# A nanobody against a Flavobacterium NTF2 family protein

A phenylalanine on the target's C-terminal strand marks this site, with all three CDRs of the starting nanobody resting against it. The target is a nuclear transport factor 2 family protein from Flavobacterium, possibly just one domain of it. All structures and binding outcomes here are computer predictions, with nothing measured at the bench.

Target sequence: MKYLILIITFLSLLSCKKSNEKGEFDSAKIKNINEIVETIIIEDSLNVLKSDKKSRMLCEDLIKINVYVPEKSKDGLELPPPPPSNNISINTLINSKIIEPMFFTSKDSTYLILQNSGIVKYRIDEKILAKVNFTSSEMEKTKRKIGKHYSFYEISLPLFSVDNNKAYVELGYYCGSLCGQGKAFFLEKINGKWKIIESFGTWIS

Starting nanobody: QVQLQESGGGLVQPGGSLRLSCAASGTNFSKNVLGWYRQAPGKERELVASITFEDSTNYAESVEGRFTISRDNVKNTLYLQMNSLKPEDTAMYYCRDGWSGSWGQGTQVTVSS

Here is the predicted structure of the unmutated complex.
């Protein structure tokens, strides 16, 4: 048991290093990411399009989610990685009791854990941004510091299955007190098109 | 149309317990994020506890370890078990459906000093 935990920790570190050193998504993954962003905008009716009557702001950057393995044992060998902010347990992704049959499988576990092990910022494609009212993290930080009203959506960088046909995404709406909320989406590529399969509430403020 | 009805409030001595209930209809209860809020006289409404679709919970620091949020997806009812009540817990308690942003009418909790 101890050696199995150490082996898993080592593999996670090696994959994180590997991903960080390459630093790029391939063209197929870039296409999937931007198609998912468009799907969420339309199917969840974010009302961020310039043509919408009550247009809201969309953050131009996708925010990284970190996948971690919960630790139950500790001691003198190696420390488990701490959970980062904006994180999700692998158990939530693999064993979600809300989705039947199981959406991700054990074949996806290593890839889910490792695919975002490096820090990668991702700006939404300019073709999408041209159609929406968008903002930046710097702009929203400035508004907050000077007490200006702020409200905006923030979409996460998708977590993909090994075959890239299933994805998990988080969406946050931030607007100060008593109006913010978060959602999680499970998406699947069906006949070449991404669709929201399920959505769930993750937080309120 | 979402409807939320709180119940279970009342007068209780310090150190006592109450269980609040919120019956919900017109919402997809099991997929929702739900919360209890409170508003004391002359103060802003504040989040007390929330529960996600995964039954992950969050609590205000002032109530952590004393209050427990839970839900029954068969009955579409949200609960707040309040133990070791203090006079500063006196407030109108509201449930909220995060999906719609709807509020209940509230139930009064009074902890006598």
């Amino acid at each position: 048991m101890k050696y199995l935990i150490l082996i898993i920790t080592f593999l996670s570190l090696l994959s994180c290093k590997k991903s960080n050193e390459k630093g790029e998504f391939d063209s197929a993954k870039i296409k999937n990411i931007n198609e998912i962003v468009e799907t969420i905008i339309i199917e969840d009716s974010l009302n961020v399009l310039k043509s919408d009557k009550k247009s809201r702001m969309l953050c131009e950057d996708l925010i990284k989610i970190n996948v971690y393995v919960p630790e139950k044992s500790k001691d003198g060998l190696e420390l488990p990685p701490p959970p980062p902010s904006n994180n999700i347990s692998i158990n939530t992704l693999i064993n979600s009791k809300i989705i039947e049959p199981m959406f991700f499988t054990s074949k996806d576990s290593t890839y889910l854990i490792l695919q975002n092990s490096g820090i990668v910022k991702y700006r939404i494609d300019e073709k999408i941004l041209a159609k929406v009212n968008f903002t930046s993290s710097e702009m929203e930080k400035t508004k907050r510091k000077i007490g200006k009203h702020y409200s905006f959506y923030e979409i996460s960088l998708p977590l993909f299955s090994v075959d890239n046909n299933k994805a998990y995404v988080e969406l946050g709406y931030y607007c100060g007190s008593l109006c913010g909320q978060g959602k999680a989406f499970f998406l699947e590529k069906i006949n070449g098109k991404w669709k929201i399969i399920e959505s769930f509430g993750t937080w309120i403020s | 149309q979402v409807q939320l009805q709180e119940s279970g409030g009342g007068l209780v001595q310090p150190g006592g317990s109450l269980r609040l209930s919120c019956a919900a209809s017109g919402t997809n209860f099991s997929k929702n994020v739900l919360g209890w809020y409170r508003q004391a006289p002359g103060k802003e409404r504040e989040l007390v506890a929330s529960i996600t679709f995964e039954d992950s919970t969050n609590y205000a620091e002032s109530v952590e370890g004393r209050f427990t949020i839970s839900r029954d997806n068969v009955k579409n009812t949200l609960y707040l078990q309040m133990n070791s009540l203090k006079p500063e817990d006196t407030a109108m308690y509201y449930c909220r459906d995060g999906w719609s942003g709807s509020w209940g009418q509230g139930t009064q909790v009074t902890v006598s000093s």

Numbering runs sequentially along each chain rather than following an antibody scheme. The phenylalanine is target F200, and substitutions are always in the binder. Each mutant is built on the running best and compared with it, beginning with the starting nanobody.

## The C-terminal strand and the loops facing it

The first mutant combines K31R and V33I in CDR1. Binder K31 forms a salt bridge with target E198, rests on F200 and makes a backbone hydrogen bond with G201, while binder V33 lies along target G201 to I204. As a variant of the running best, this pair is predicted to be a much weaker binder, and no reliable pose emerges. Both side chains grow, so crowding is plausible, but their effects cannot be separated here.

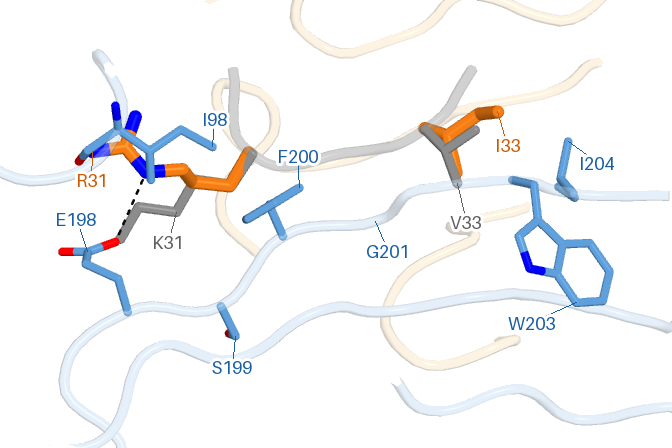
K31R and V33I near target E198, F200, G201 and W203, with old side chains in gray, new ones in orange and target residues in blue. Only one of the repeated predictions is pictured each time, with dashes for its possible hydrogen bonds; the text goes by what most predictions agree on, which may be fewer bonds.

G98S adds a side chain to a CDR3 glycine that grazes target Q181 and I204. Honestly, the mutant looks like a step backward in predicted binding, and its placement is uncertain. Glycine may supply clearance or a backbone shape that serine cannot.

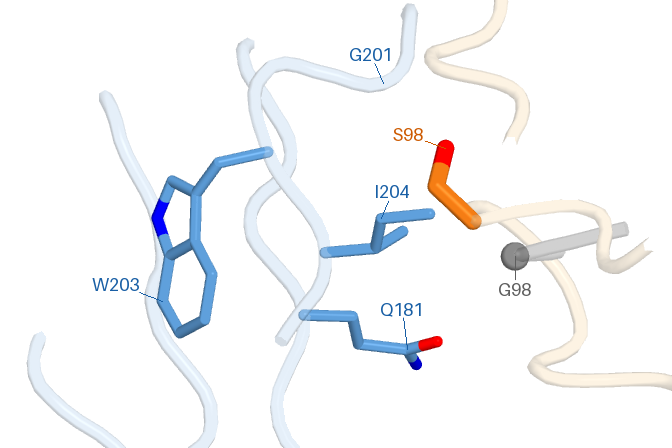
G98S beside target Q181, W203 and I204.

F53M replaces the CDR2 ring that sits against target I98, F200 and T202. With this substitution, the binder is expected to end up binding far worse, and it finds no convincing pose. Methionine is hydrophobic too, but its flexible chain probably cannot stand in for a flat, rigid ring.

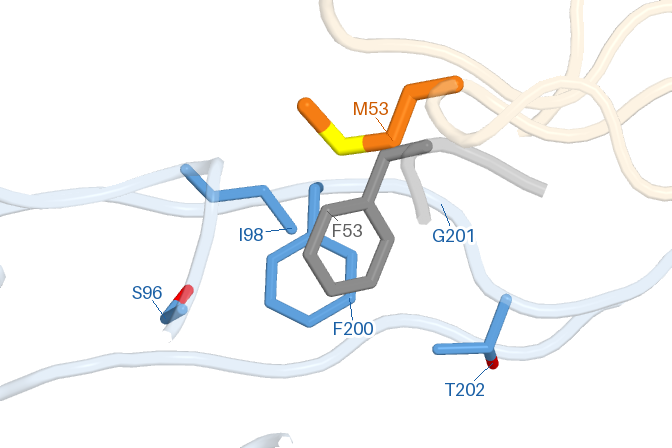
F53M with target I98, F200 and T202.

V33I, now alone, adds a carbon to the valine lying along target G201 to I204. It makes predicted binding weaker and leaves the pose unresolved, suggesting little spare room against the strand. The drop is smaller than with K31R included, so the arginine likely carries its own cost.

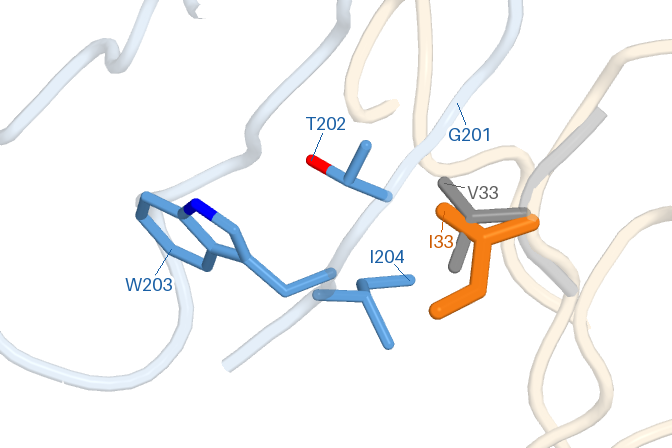
V33I against target G201, T202, W203 and I204.

G35K and S50D introduce charges around target I204, which binder G35 brushes and binder S50 leans on. Predicted binding with the pair worsens sharply, with no dependable pose. Either substitution could be responsible, as charged groups are costly to bury beside an isoleucine.

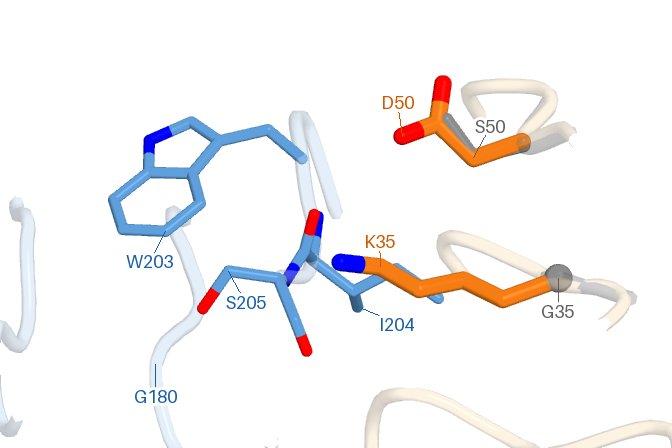
G35K and S50D near target W203, I204 and S205, with the mutant laid onto the earlier design's pose.

## Around target E198, F200 and I204

K31T removes the lysine paired with target E198, and the accompanying S50M enlarges the serine against target I204. This form of the binder is predicted to grip the target far less tightly and cannot be placed with confidence. Threonine cannot form the salt bridge and methionine may crowd I204, though neither is tested alone.

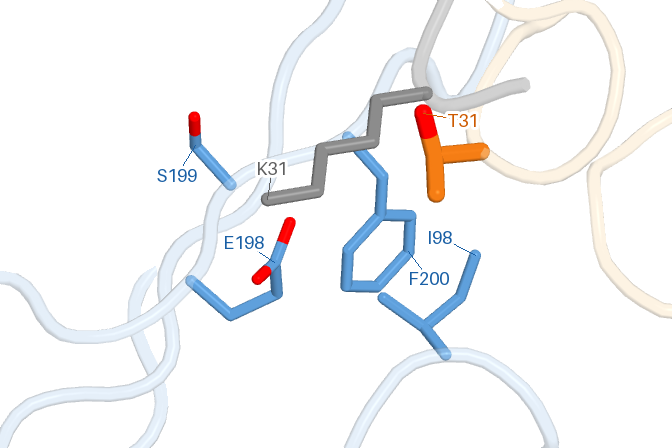
The K31T substitution of this mutant, near target I98, E198 and F200.

K31H puts an imidazole in place of the lysine that reaches across target F200 to E198. As a variant of the running best, it is a weaker binder in the prediction. The histidine keeps the F200 contact and the G201 backbone bond, and it adds a contact with target I98. It offers E198 only a hydrogen bond, however, which probably falls short of the charge pair.

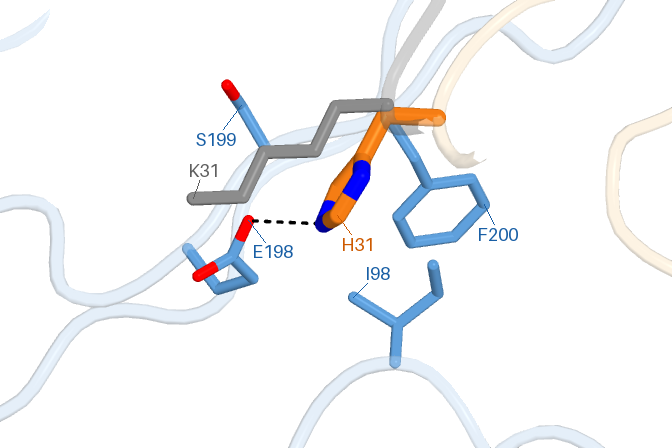
K31H beside target I98, E198 and F200.

K31V swaps the same salt-bridging lysine for a short, branched hydrocarbon. The mutant looks like a long step backward in computed binding, and no credible pose appears. Valine has nothing to offer E198, whereas histidine at least keeps a polar link, which may explain the larger loss.

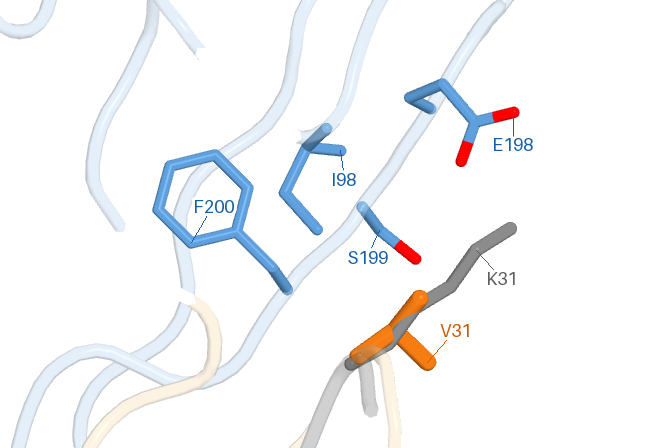
K31V facing target E198, S199 and F200.

D55K reverses the charge of a CDR2 residue with no lasting target contact. The binder ends up binding about as well as before in the prediction. The lysine also stays clear of the target, which likely explains the indifference, although binder W99 picks up a contact with target K183. The running best keeps D55.

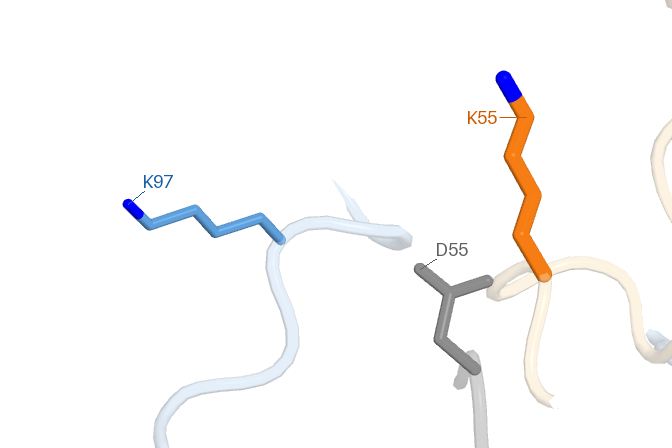
D55K with target K97.

K31S and F53V shorten two side chains that rest on target F200, the lysine also pairing with E198 and the phenylalanine also touching I98 and T202. Together they make predicted binding much weaker, without a trustworthy pose. Losing both the salt bridge and the ring is the likely cause, in unknown proportions.

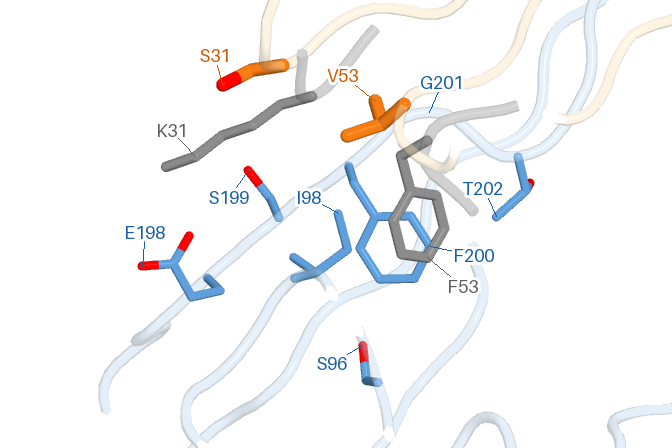
K31S and F53V around target I98, E198, F200 and T202.

L34V shortens a CDR1 residue that only skims target I204. Predicted binding with L34V holds. The valine skims I204 in the same way, so this side chain seems to matter little to the interface. A new contact between binder W103 and target L178 brings no evident benefit, and L34 stays.

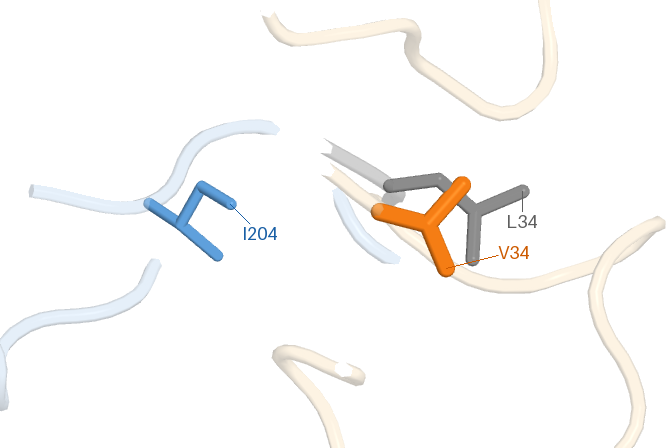
L34V near target I204.

## Target G201 to I204 and neighboring Q181

V33A trims the valine lying along target G201, T202, W203 and I204. The V33A form is predicted to grip the target more tightly and becomes the running best. Alanine touches just G201 and W203, and binder S50 leaves I204. Meanwhile binder R96 settles against I204, and G98 gains a backbone hydrogen bond to target Q181. Taken with V33I, this suggests that a smaller side chain lets CDR3 seat more closely.

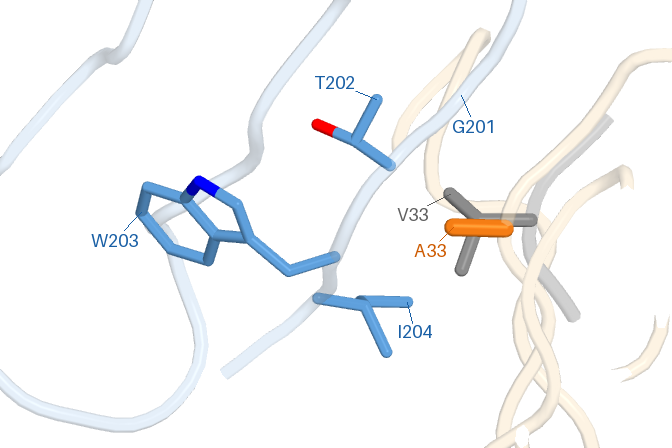
V33A against target G201, T202, W203 and I204.

T52N and W99F come together. In the running best, binder T52 rests on target T202, and W99 covers target K183, S199 and F200. As a variant of that design, the double mutant is a stronger predicted binder, and both substitutions are carried forward. N52 only brushes T202, while F99 keeps the tryptophan's partners, adds G201 and makes a backbone hydrogen bond to Q181. Hydrogen bonding with the G201 backbone shifts from binder K31 and F53 to N32 and A33. The smaller ring may fit the strand better, but the gain cannot be assigned to either substitution.

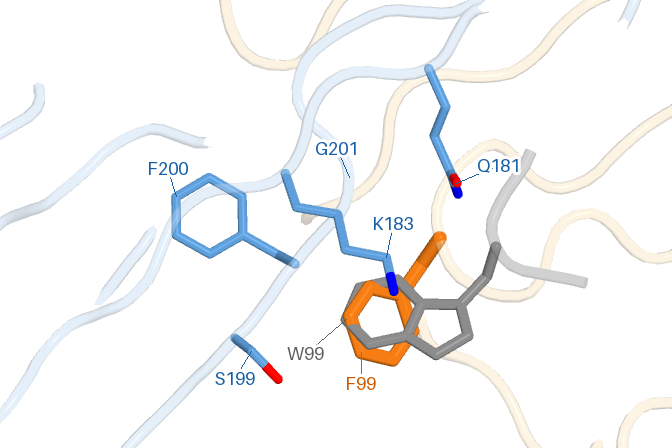
The W99F substitution of this mutant, among target Q181, K183, S199, F200 and G201.

## The patch between target T92 and F200, and the CDR3 edge

F53Y is paired with R96M. Binder F53 now touches target I88, T92, F200 and T202, with a backbone hydrogen bond to T202, and binder R96 hydrogen bonds to the backbone of target L178. Honestly, this mutant looks like a major setback for predicted binding. Y53 loses I88 and the backbone bond, and M96 lies on I204 with no bond to L178. Binder S50 regains I204, but Y37 leaves L178, and the hydrogen bonds from binder E54 to target S89 and from F99 to Q181 disappear. Either the added hydroxyl or the missing arginine could be unsettling the interface.

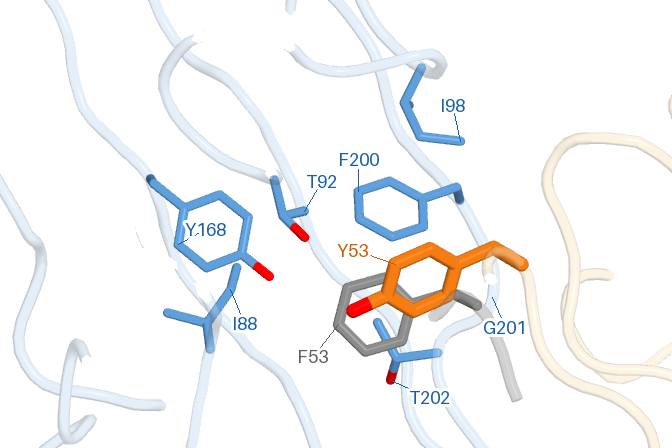
The F53Y substitution of this mutant, near target I88, T92, F200 and T202.

G98S returns on the current running best, where the glycine makes a backbone hydrogen bond to target Q181. This time the binder ends up binding far worse in the prediction. Serine keeps that bond and, along with binder R96, presses on target I204. Over in CDR2, F53 loses I88 and its T202 backbone bond, and E54 loses its bond to S89. Even a small side chain here may tilt the nanobody enough to loosen another loop.

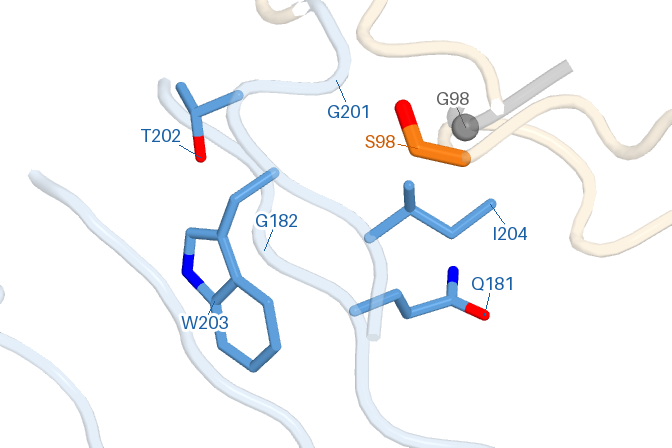
G98S beside target Q181, G201, W203 and I204.

F53Y and G98Y place tyrosines at the phenylalanine lying between target T92 and F200 and at the glycine bonded to target Q181. The pair makes predicted binding far weaker, and the pose is undetermined. Since serine is already unfavorable at position 98, tyrosine probably clashes there. The separate effect of F53Y remains unknown.

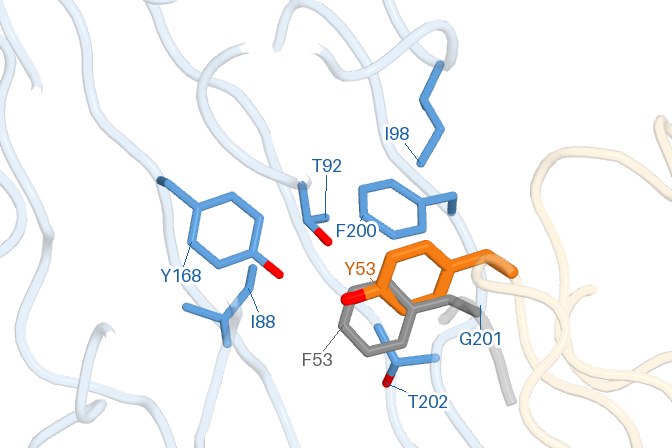
The F53Y substitution of this mutant, with target I88, T92, I98 and F200.

## CDR2 and the surface from target P81 to T202

S56R lengthens a CDR2 serine that makes no consistent contact with the target. Predicted binding with S56R improves, and the mutant becomes the running best. The arginine reaches target P81 and lies against it. No salt bridge appears, so the benefit may come from its length, which extends the interface at the rim.

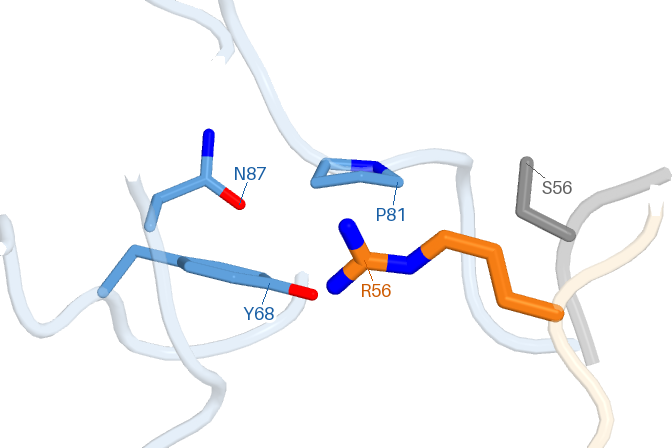
S56R near target Y68, P81 and N87.

F53H puts a smaller, polar ring in place of the phenylalanine, which in this running best touches target T92, I98, F200 and T202 and makes a backbone hydrogen bond with G201. The F53H form is expected to grip the target much less tightly. Histidine keeps F200 and T202 and hydrogen bonds to the T202 backbone, but it loses T92, I98 and the G201 bond. The new polar link apparently cannot replace the hydrophobic coverage.

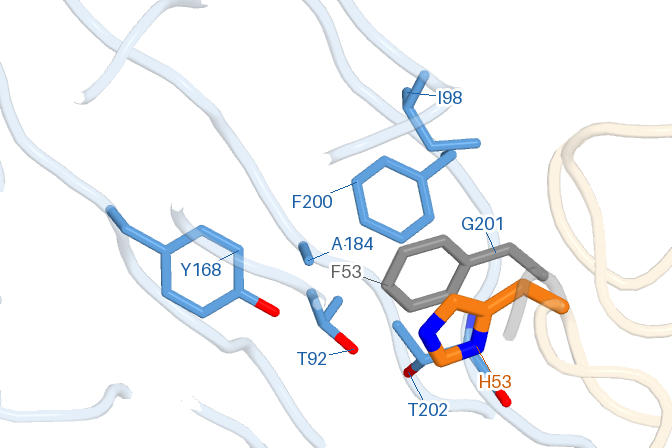
F53H among target T92, I98, F200 and T202.

## What this target wants from a binder

The best design overall carries V33A, T52N, S56R and W99F. Its predicted binding is far better than that of the starting nanobody, and its interface is modelled with confidence.

Final nanobody: QVQLQESGGGLVQPGGSLRLSCAASGTNFSKNALGWYRQAPGKERELVASINFEDRTNYAESVEGRFTISRDNVKNTLYLQMNSLKPEDTAMYYCRDGFSGSWGQGTQVTVSS

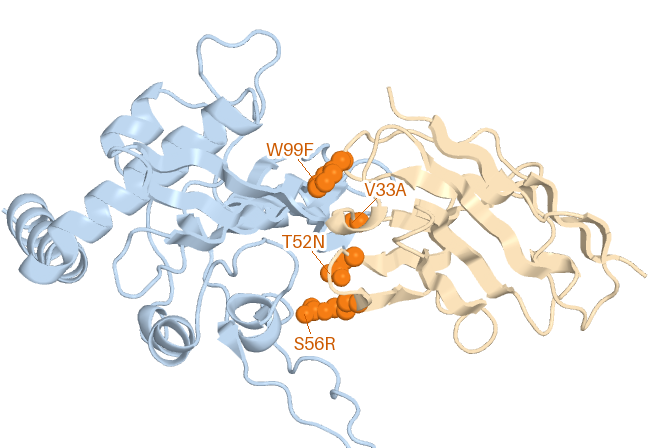
The final complex, with the target in pale blue, the binder in pale orange and the side chains that differ from the start as orange spheres.

The predictions favor a binder that fits closely along the target's C-terminal strand and surrounds F200. Binder position 31 does best as lysine, crossing F200 to pair with E198. Position 53 does best as phenylalanine, covering target T92, I98, F200 and T202. Small residues are favored where the chains come closest, with alanine at 33 against G201 and W203, and glycine at 98 beside Q181. N52, on target T202, and F99, over K183 and S199 to G201, are supported only as a pair.

At the rim, the predictions favor a long arginine at 56 that reaches target P81. Binder Y37 and R96 hydrogen bond to the backbones of target S205 and L178, respectively, and binder E54 bonds to T92, though none of these is tested alone. The substitutions tried at 34 and 55 make little difference.

The changes to avoid, according to these predictions, are added bulk at 33 or 98, loss of the lysine at 31, a flexible or polar replacement at 53, and the combined charges at 35 and 50 beside target I204.